Q: The target is a DUF6922 domain-containing protein from the Parcubacteria group.

Target sequence: MKQGDSNNPIEPIEFRPALFWDVDPKTIDPEKNARYIIERILDFGNDYEIRWVWKFYSRDLISDVVGKSRGLFPRTKVFWNLLLANK

Starting minibinder sequence: GKISLSEKTQKEVKEILKEIEKEDPKVKDEQKKKLKEILEKVKNATAENLIDTIIDLGVSIVRSEALGQPLANKAFAVIIKDLIKKLKEQQ

Predicted structure:
């Protein structure tokens, strides 16, 4: 139960107020608010935060968020669809 | 383990470079610079850091706004698909 699963022992990162400006970052729950976190980090996060998303959340969850999101930039969707596509 | 692009990918990138050489000097130089940046990131890739390399490359391209560089973007797509294939072969 390691590579690519949400049960990875990776700890949640600190959620920067500048990135999550519409809520109190201390109230953000990595499990409950997963889709909100993924959407915000993929468009606006730094490389450390994006690597954390890749390690902490499942490929299926990230793919579903990318596929259903109306808020992600088109260029973000292009890259993530390419990375997440089945071979 | 050092990561190398497949022969198929190297050939495709070489063909795209030939197409870039046909462009006006300004457009040619901009696309060659972009392709060089991409290839430098690939040169430093290893089996251990491959996922990080793919993410860094993708973030760099997405953030840099590569509009107006269609041949460089074509080369990017070919290269990143090869790297992603290699990543999945590690699974």
């Amino acid at each position: 139960m390691k590579q690519g699963d949400s049960n990875n022992p990776i700890e949640p990162i600190e959620f920067r107020p500048a990135l999550f400006w519409d809520v109190d970052p201390k109230t953000i729950d990595p499990e409950k608010n997963a889709r909100y976190i993924i959407e915000r980090i993929l468009d606006f996060g730094n490389d450390y935060e994006i690597r954390w998303v890749w390690k902490f959340y499942s490929r299926d969850l990230i793919s579903d968020v990318v596929g259903k999101s109306r808020g992600l930039f088109p260029r973000t969707k292009v890259f993530w669809n390419l990375l997440l596509a089945n071979k | 383990g050092k990561i190398s692009l497949s022969e198929k990918t190297q050939k495709e990138v070489k063909e795209i470079l030939k197409e870039i050489e046909k462009e006006d000097p300004k457009v040619k130089d901009e696309q060659k610079k972009k392709l060089k940046e991409i290839l430098e990131k690939v040169k430093n890739a290893t089996a251990e850091n491959l996922i990080d390399t793919i993410i860094d490359l993708g973030v760099s391209i997405v953030r840099s706004e590569a509009l107006g560089q269609p041949l460089a973007n074509k080369a990017f797509a070919v290269i990143i698909k090869d790297l992603i294939k290699k990543l999945k072969e590690q699974q």

All structures and binding effects here are computed estimates, untested by experiment.

The first design makes the change Q90N in binder helix 4, where the glutamine has no lasting contact with the target. Is the binder predicted to be stickier?

A: No, it is predicted to be about equally sticky. N90 finds no steady partner either, which probably explains the tie. Elsewhere, binder R63 picks up a contact with target F44, but the starting design remains the incumbent.

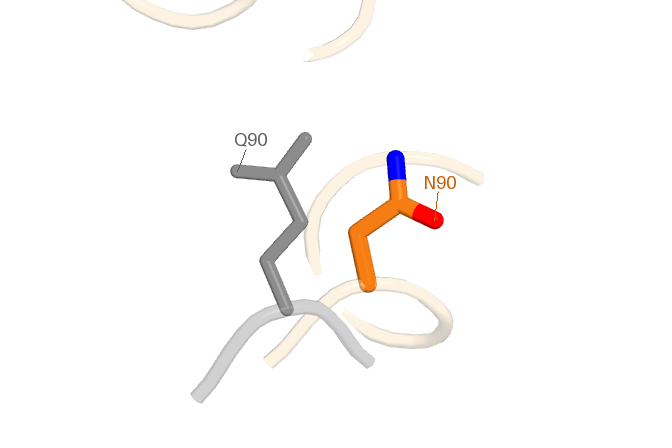
Q90N is shown with the old side chain gray and the new one orange; target residues, blue in close-ups, are too distant to appear here. Each close-up shows one of several predicted models, with close polar atoms joined by dashes; a bond that most other predictions lack is treated as absent in the text.

Q: Binder L87, also in helix 4, has no steady target contact. Tell me whether L87Y affects predicted binding.

A: It seems to: predicted binding improves greatly. Y87 rests against target W54, so the longer aromatic side chain likely reaches a surface that leucine misses. The L87Y design becomes the incumbent.

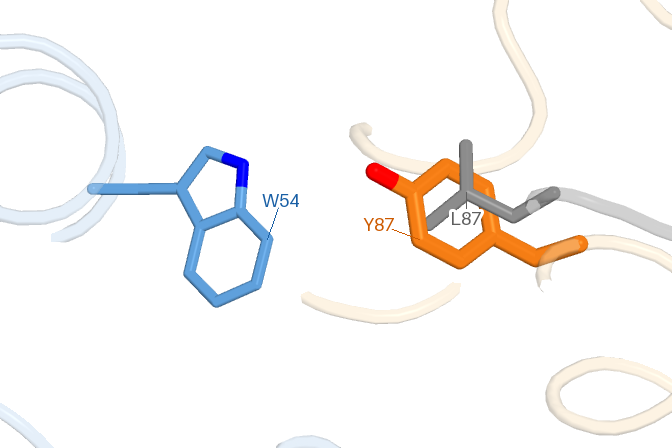
L87Y is shown beside target W54.

Q: In the incumbent, V62 in helix 3 lies against target T76. Is V62W worth synthesizing if my goal is tighter binding?

A: Probably not; modeled binding looks unchanged. W62 meets target R75, V78 and F79 and hydrogen-bonds to the R75 backbone, but no longer touches T76. The added contacts bring no clear benefit, so valine stays.

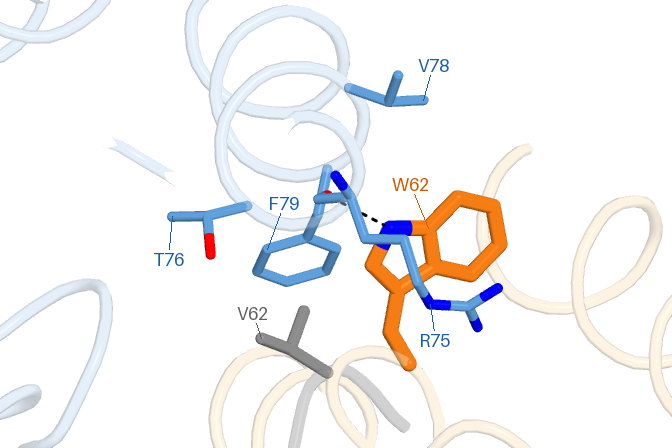
V62W is shown with target R75, T76, V78 and F79.

Q: Binder K88, in helix 4, hydrogen-bonds to the backbone of target A85. Does K88R make the modeled binder stickier?

A: No, it is expected to be about as sticky as the incumbent. R88 bonds to the backbone of target L82 instead. One long, positive side chain replaces another in what looks like an even trade, and the change is not kept.

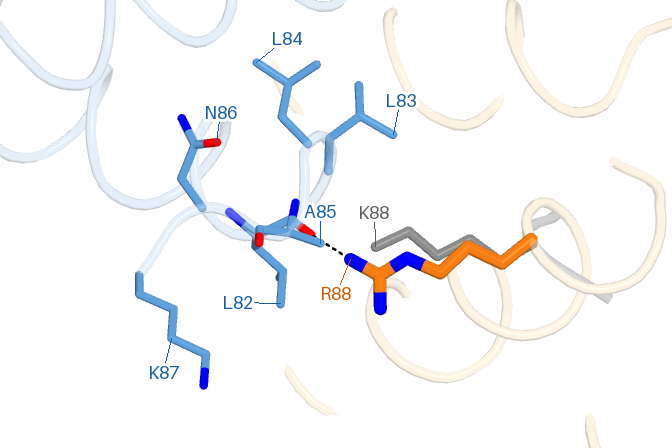
K88R is shown along target residues L82 through K87.

Q: I51, in binder helix 3, nestles against target W54 and L83. Tell me whether I51W affects binding in the model.

A: It seems to: predicted binding weakens sharply. The binder has no reliable placement on the target, so its new contacts cannot be read. Tryptophan may be too large for the space isoleucine fills. The incumbent keeps I51.

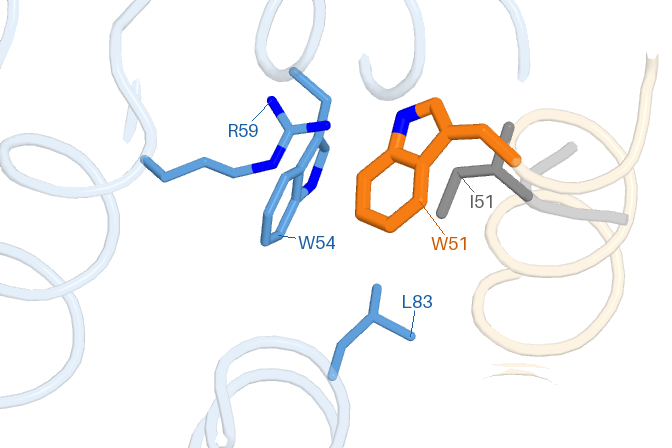
I51W is shown with target W54, R59 and L83.

Q: One turn along, binder I55 contacts target I50, R51 and W54. Is I55Y worth making for tighter binding?

A: No, it is predicted to bind far worse. The modeled complex is too uncertain to assign contacts to Y55. A long ring with a polar tip plausibly fits badly where a compact hydrophobic group sat, and I55 stays.

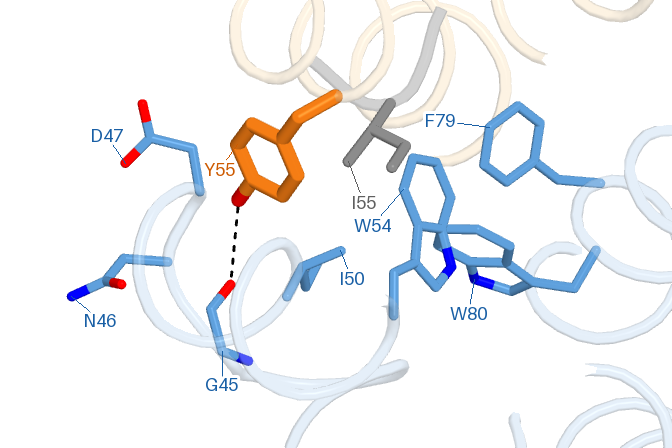
I55Y is shown with target residues including D47, I50, W54, F79 and W80.

Q: Does I55R, replacing that same isoleucine against target I50, R51 and W54, make the binder stickier in the prediction?

A: No, it is predicted to be much less sticky, again without a trustworthy bound arrangement. Arginine would bring positive charge into a largely hydrophobic patch beside target R51. Both replacements suggest that this site prefers something compact and nonpolar, and the incumbent stands.

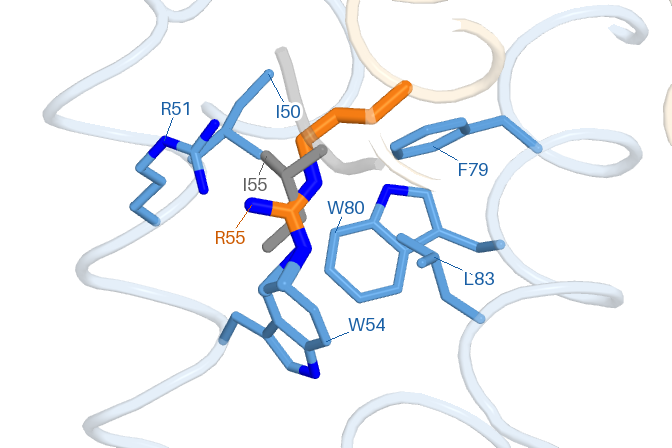
I55R is shown with target residues including I50, R51 and W54.

Q: Binder I61, in helix 3, only grazes target R75. Tell me whether I61Y affects computed binding.

A: It seems to: computed binding improves. Y61 lies against target R75 and F79, and its backbone hydrogen-bonds to R75. An aromatic ring suits both arginine's flat charged group and phenylalanine, which probably outweighs binder I51 and I54 losing touch with target L83. The incumbent is now L87Y+I61Y.

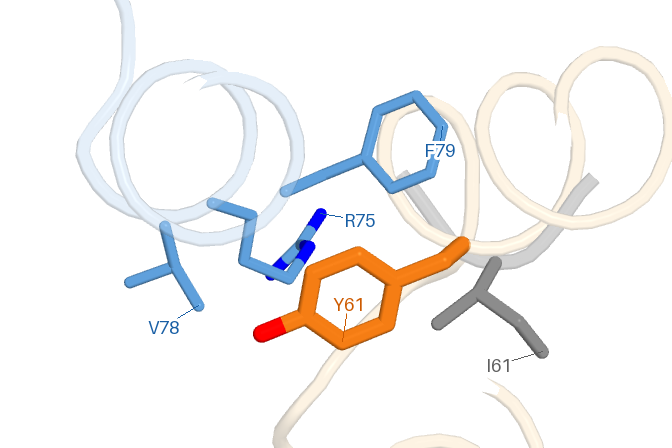
I61Y is shown with target R75, V78 and F79.

Q: Q91, at the binder's C-terminal tip, makes no consistent target contact. Is Q91S worth synthesizing for a tighter hold?

A: No, the prediction is that it binds worse. S91 has no steady partner either, so the contacts do not explain the decline. The incumbent retains Q91.

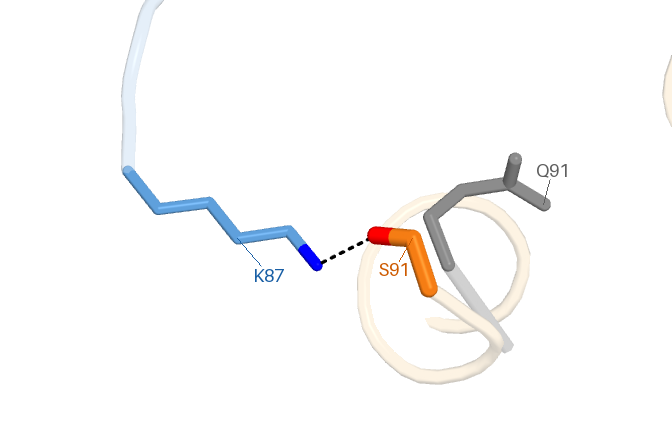
Q91S is shown with target K87.

Q: Binder G58, in helix 3, just brushes target F79. Is G58L expected to make the binder stickier?

A: No, far less sticky in the model. L58 presses on target F79 and W80, and binder I51 and Y87 gain contact with target L83, while binder I54 loses target F79. Glycine probably lets the helix sit close, whereas leucine forces the packing to rearrange. G58 stays.

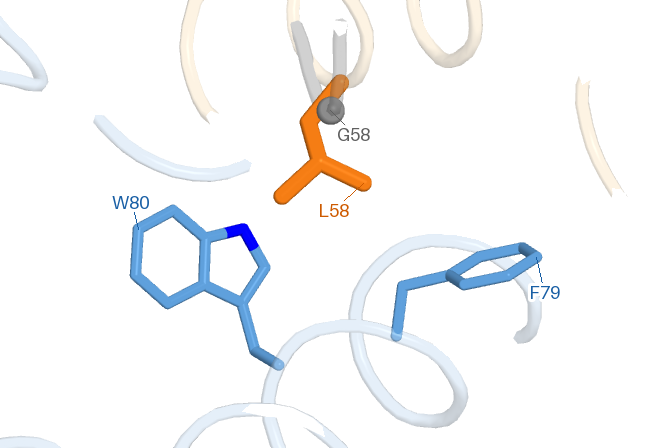
G58L is shown with target F79 and W80.

Q: Binder Y61 leans on target R75 and F79, with a hydrogen bond from its backbone to R75. Tell me whether Y61P affects predicted binding.

A: It seems to: predicted binding weakens greatly. P61 hardly reaches R75, binder V62 leaves target T76, and binder R63 loses a hydrogen bond to the target F44 backbone, although binder I51 and I54 regain target L83. Proline removes the aromatic packing and likely distorts helix 3 too, so Y61 stays.

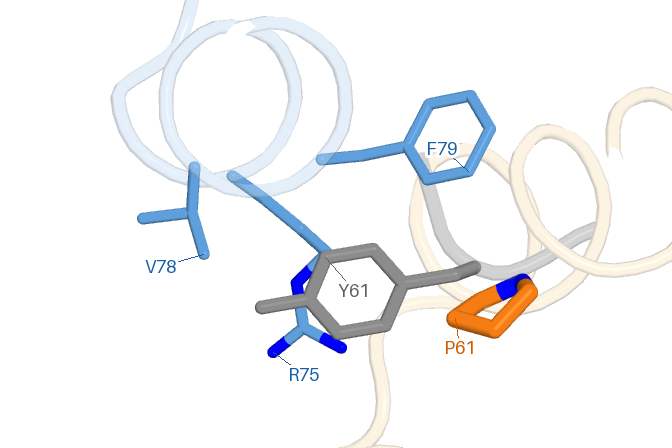
Y61P is shown with target R75, V78 and F79.

Q: Binder K88 still hydrogen-bonds to the target A85 backbone. Is K88W worth synthesizing if I want tighter binding?

A: Yes, likely worth it, since predicted binding improves. W88 touches target W54, R59, N86 and K87 and hydrogen-bonds to the backbone of target L83. Arginine also makes a hydrogen bond from here without helping, so the broad ring's packing is the likelier cause. The incumbent becomes L87Y+I61Y+K88W.

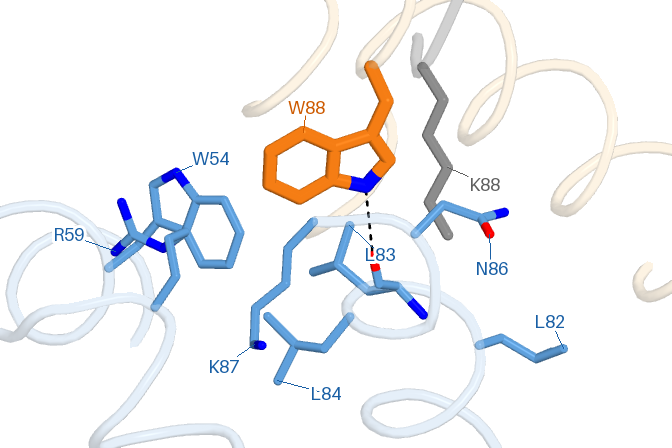
K88W is shown with target residues including W54, R59, L83, N86 and K87.

Q: I84, in binder helix 4, sits against target L82 and L83. Does I84Y make the modeled binder stickier?

A: No, it is predicted to be much less sticky. Y84 keeps L83, gives up L82 and reaches target W54 and N86. Binder I54 and F76 gain target L83 and F79, respectively, but binder W88 loses target W54, R59 and its hydrogen bond to L83. The tyrosine appears to crowd W88 out of position, and I84 stays.

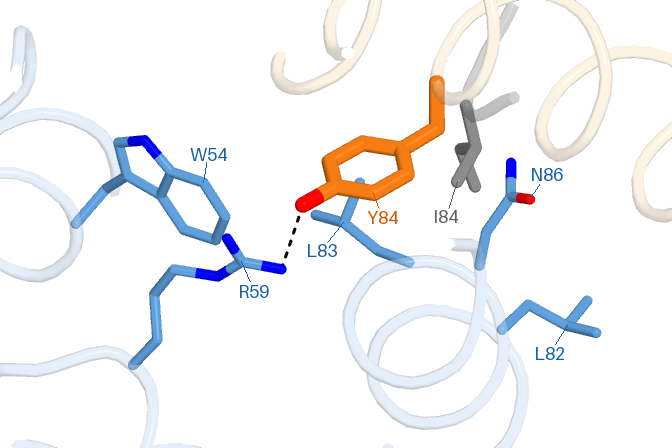
I84Y is shown with target W54, R59, L82, L83 and N86.

Q: A66, in a binder loop, makes only glancing contact with target R75. Tell me whether A66Y affects binding.

A: It doesn't appear to in the prediction. Y66 forms no stable target contact, so its ring probably adds little, though binder I51 regains target L83. The incumbent keeps alanine.

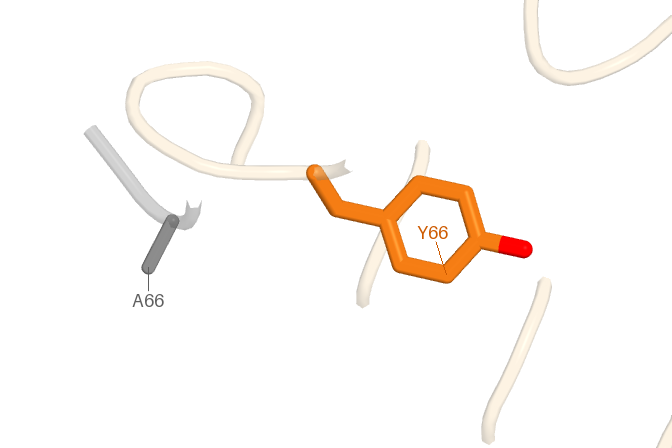
A66Y is shown with the old binder laid onto the new pose and no target residue near enough to draw.

Q: Binder K81, in helix 4, rests on target L82. Is K81M worth making to tighten binding?

A: Probably not; computed binding is about the same. M81 only skims L82, while binder I51 picks up target L83. Lysine's hydrocarbon stem may already supply what this leucine needs, and K81 stays.

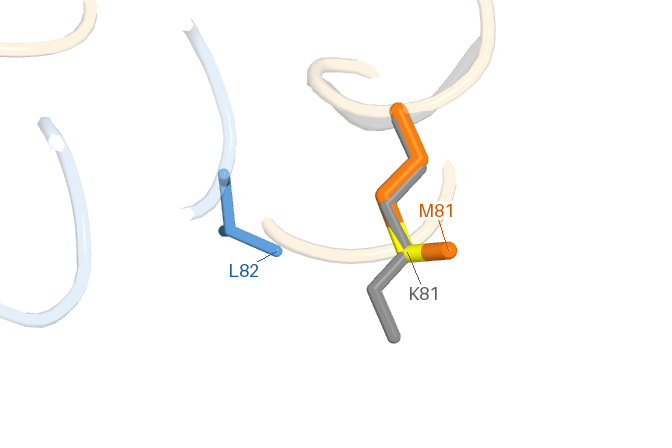
K81M is shown beside target L82.

Q: Binder loop residue S64 hydrogen-bonds to target R75. Is S64D predicted to make the binder stickier?

A: No, about equally sticky in the model. D64 bonds to R75 through its own backbone, with no salt bridge despite the opposite charges. One hydrogen bond seems simply to replace another, so the incumbent stands.

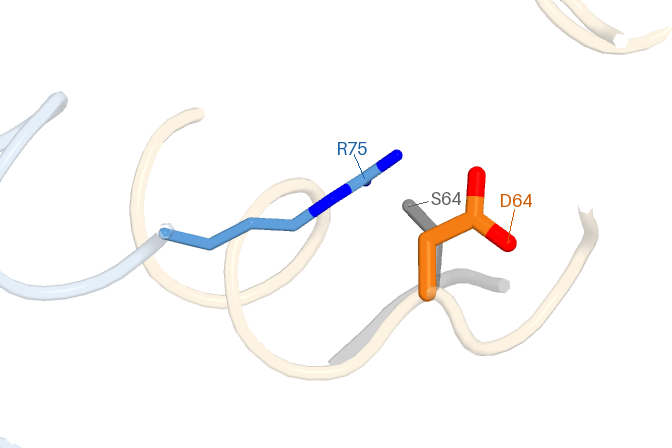
S64D is shown beside target R75.

Q: Which design comes out best overall?

A: L87Y+I61Y+K88W, which is predicted to bind far better than the start and has a confidently modeled interface.

Its sequence: GKISLSEKTQKEVKEILKEIEKEDPKVKDEQKKKLKEILEKVKNATAENLIDTIIDLGVSYVRSEALGQPLANKAFAVIIKDLIKKYWEQQ

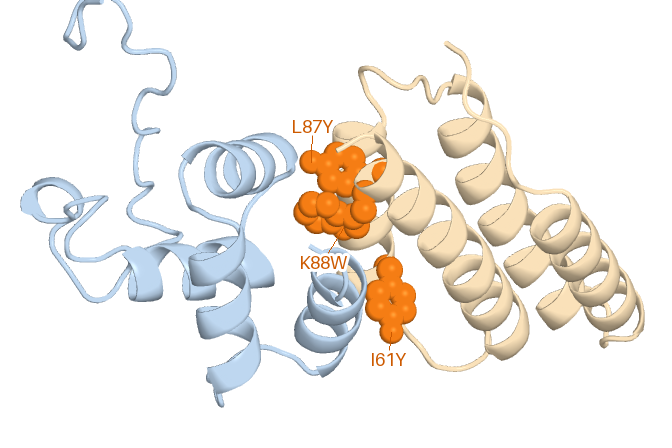
The whole complex is shown with the target pale blue, the binder pale orange and the side chains from I61Y, L87Y and K88W as orange spheres.

Q: What does this target want from a binder?

A: The predictions favor a compact hydrophobic center with aromatic rings around it. Binder I51 and I55 cover target W54, I54 and I80 meet target F79, and I84 sits on target L82 and L83. Rings help at three positions that otherwise pack little: tyrosine at 87 against target W54, tyrosine at 61 against target R75, V78 and F79, and tryptophan at 88 across target W54, R59, N86 and K87.

Polar contacts complete the modeled interface. Binder D52 and D56 form salt bridges with target R51, although D56 lies near the like-charged target D47, and binder R63 hydrogen-bonds to the target G45 backbone. No change tests those three binder residues.

The predictions argue against tryptophan at binder position 51, tyrosine at 55 or 84, arginine at 55, leucine in place of G58, proline at 61 and, for no evident reason, serine at 91. They are indifferent to the changes tried at 62, 64, 66, 81 and 90. Overall, they favor added bulk where it reaches unused target surface while leaving room for the close-fitting center.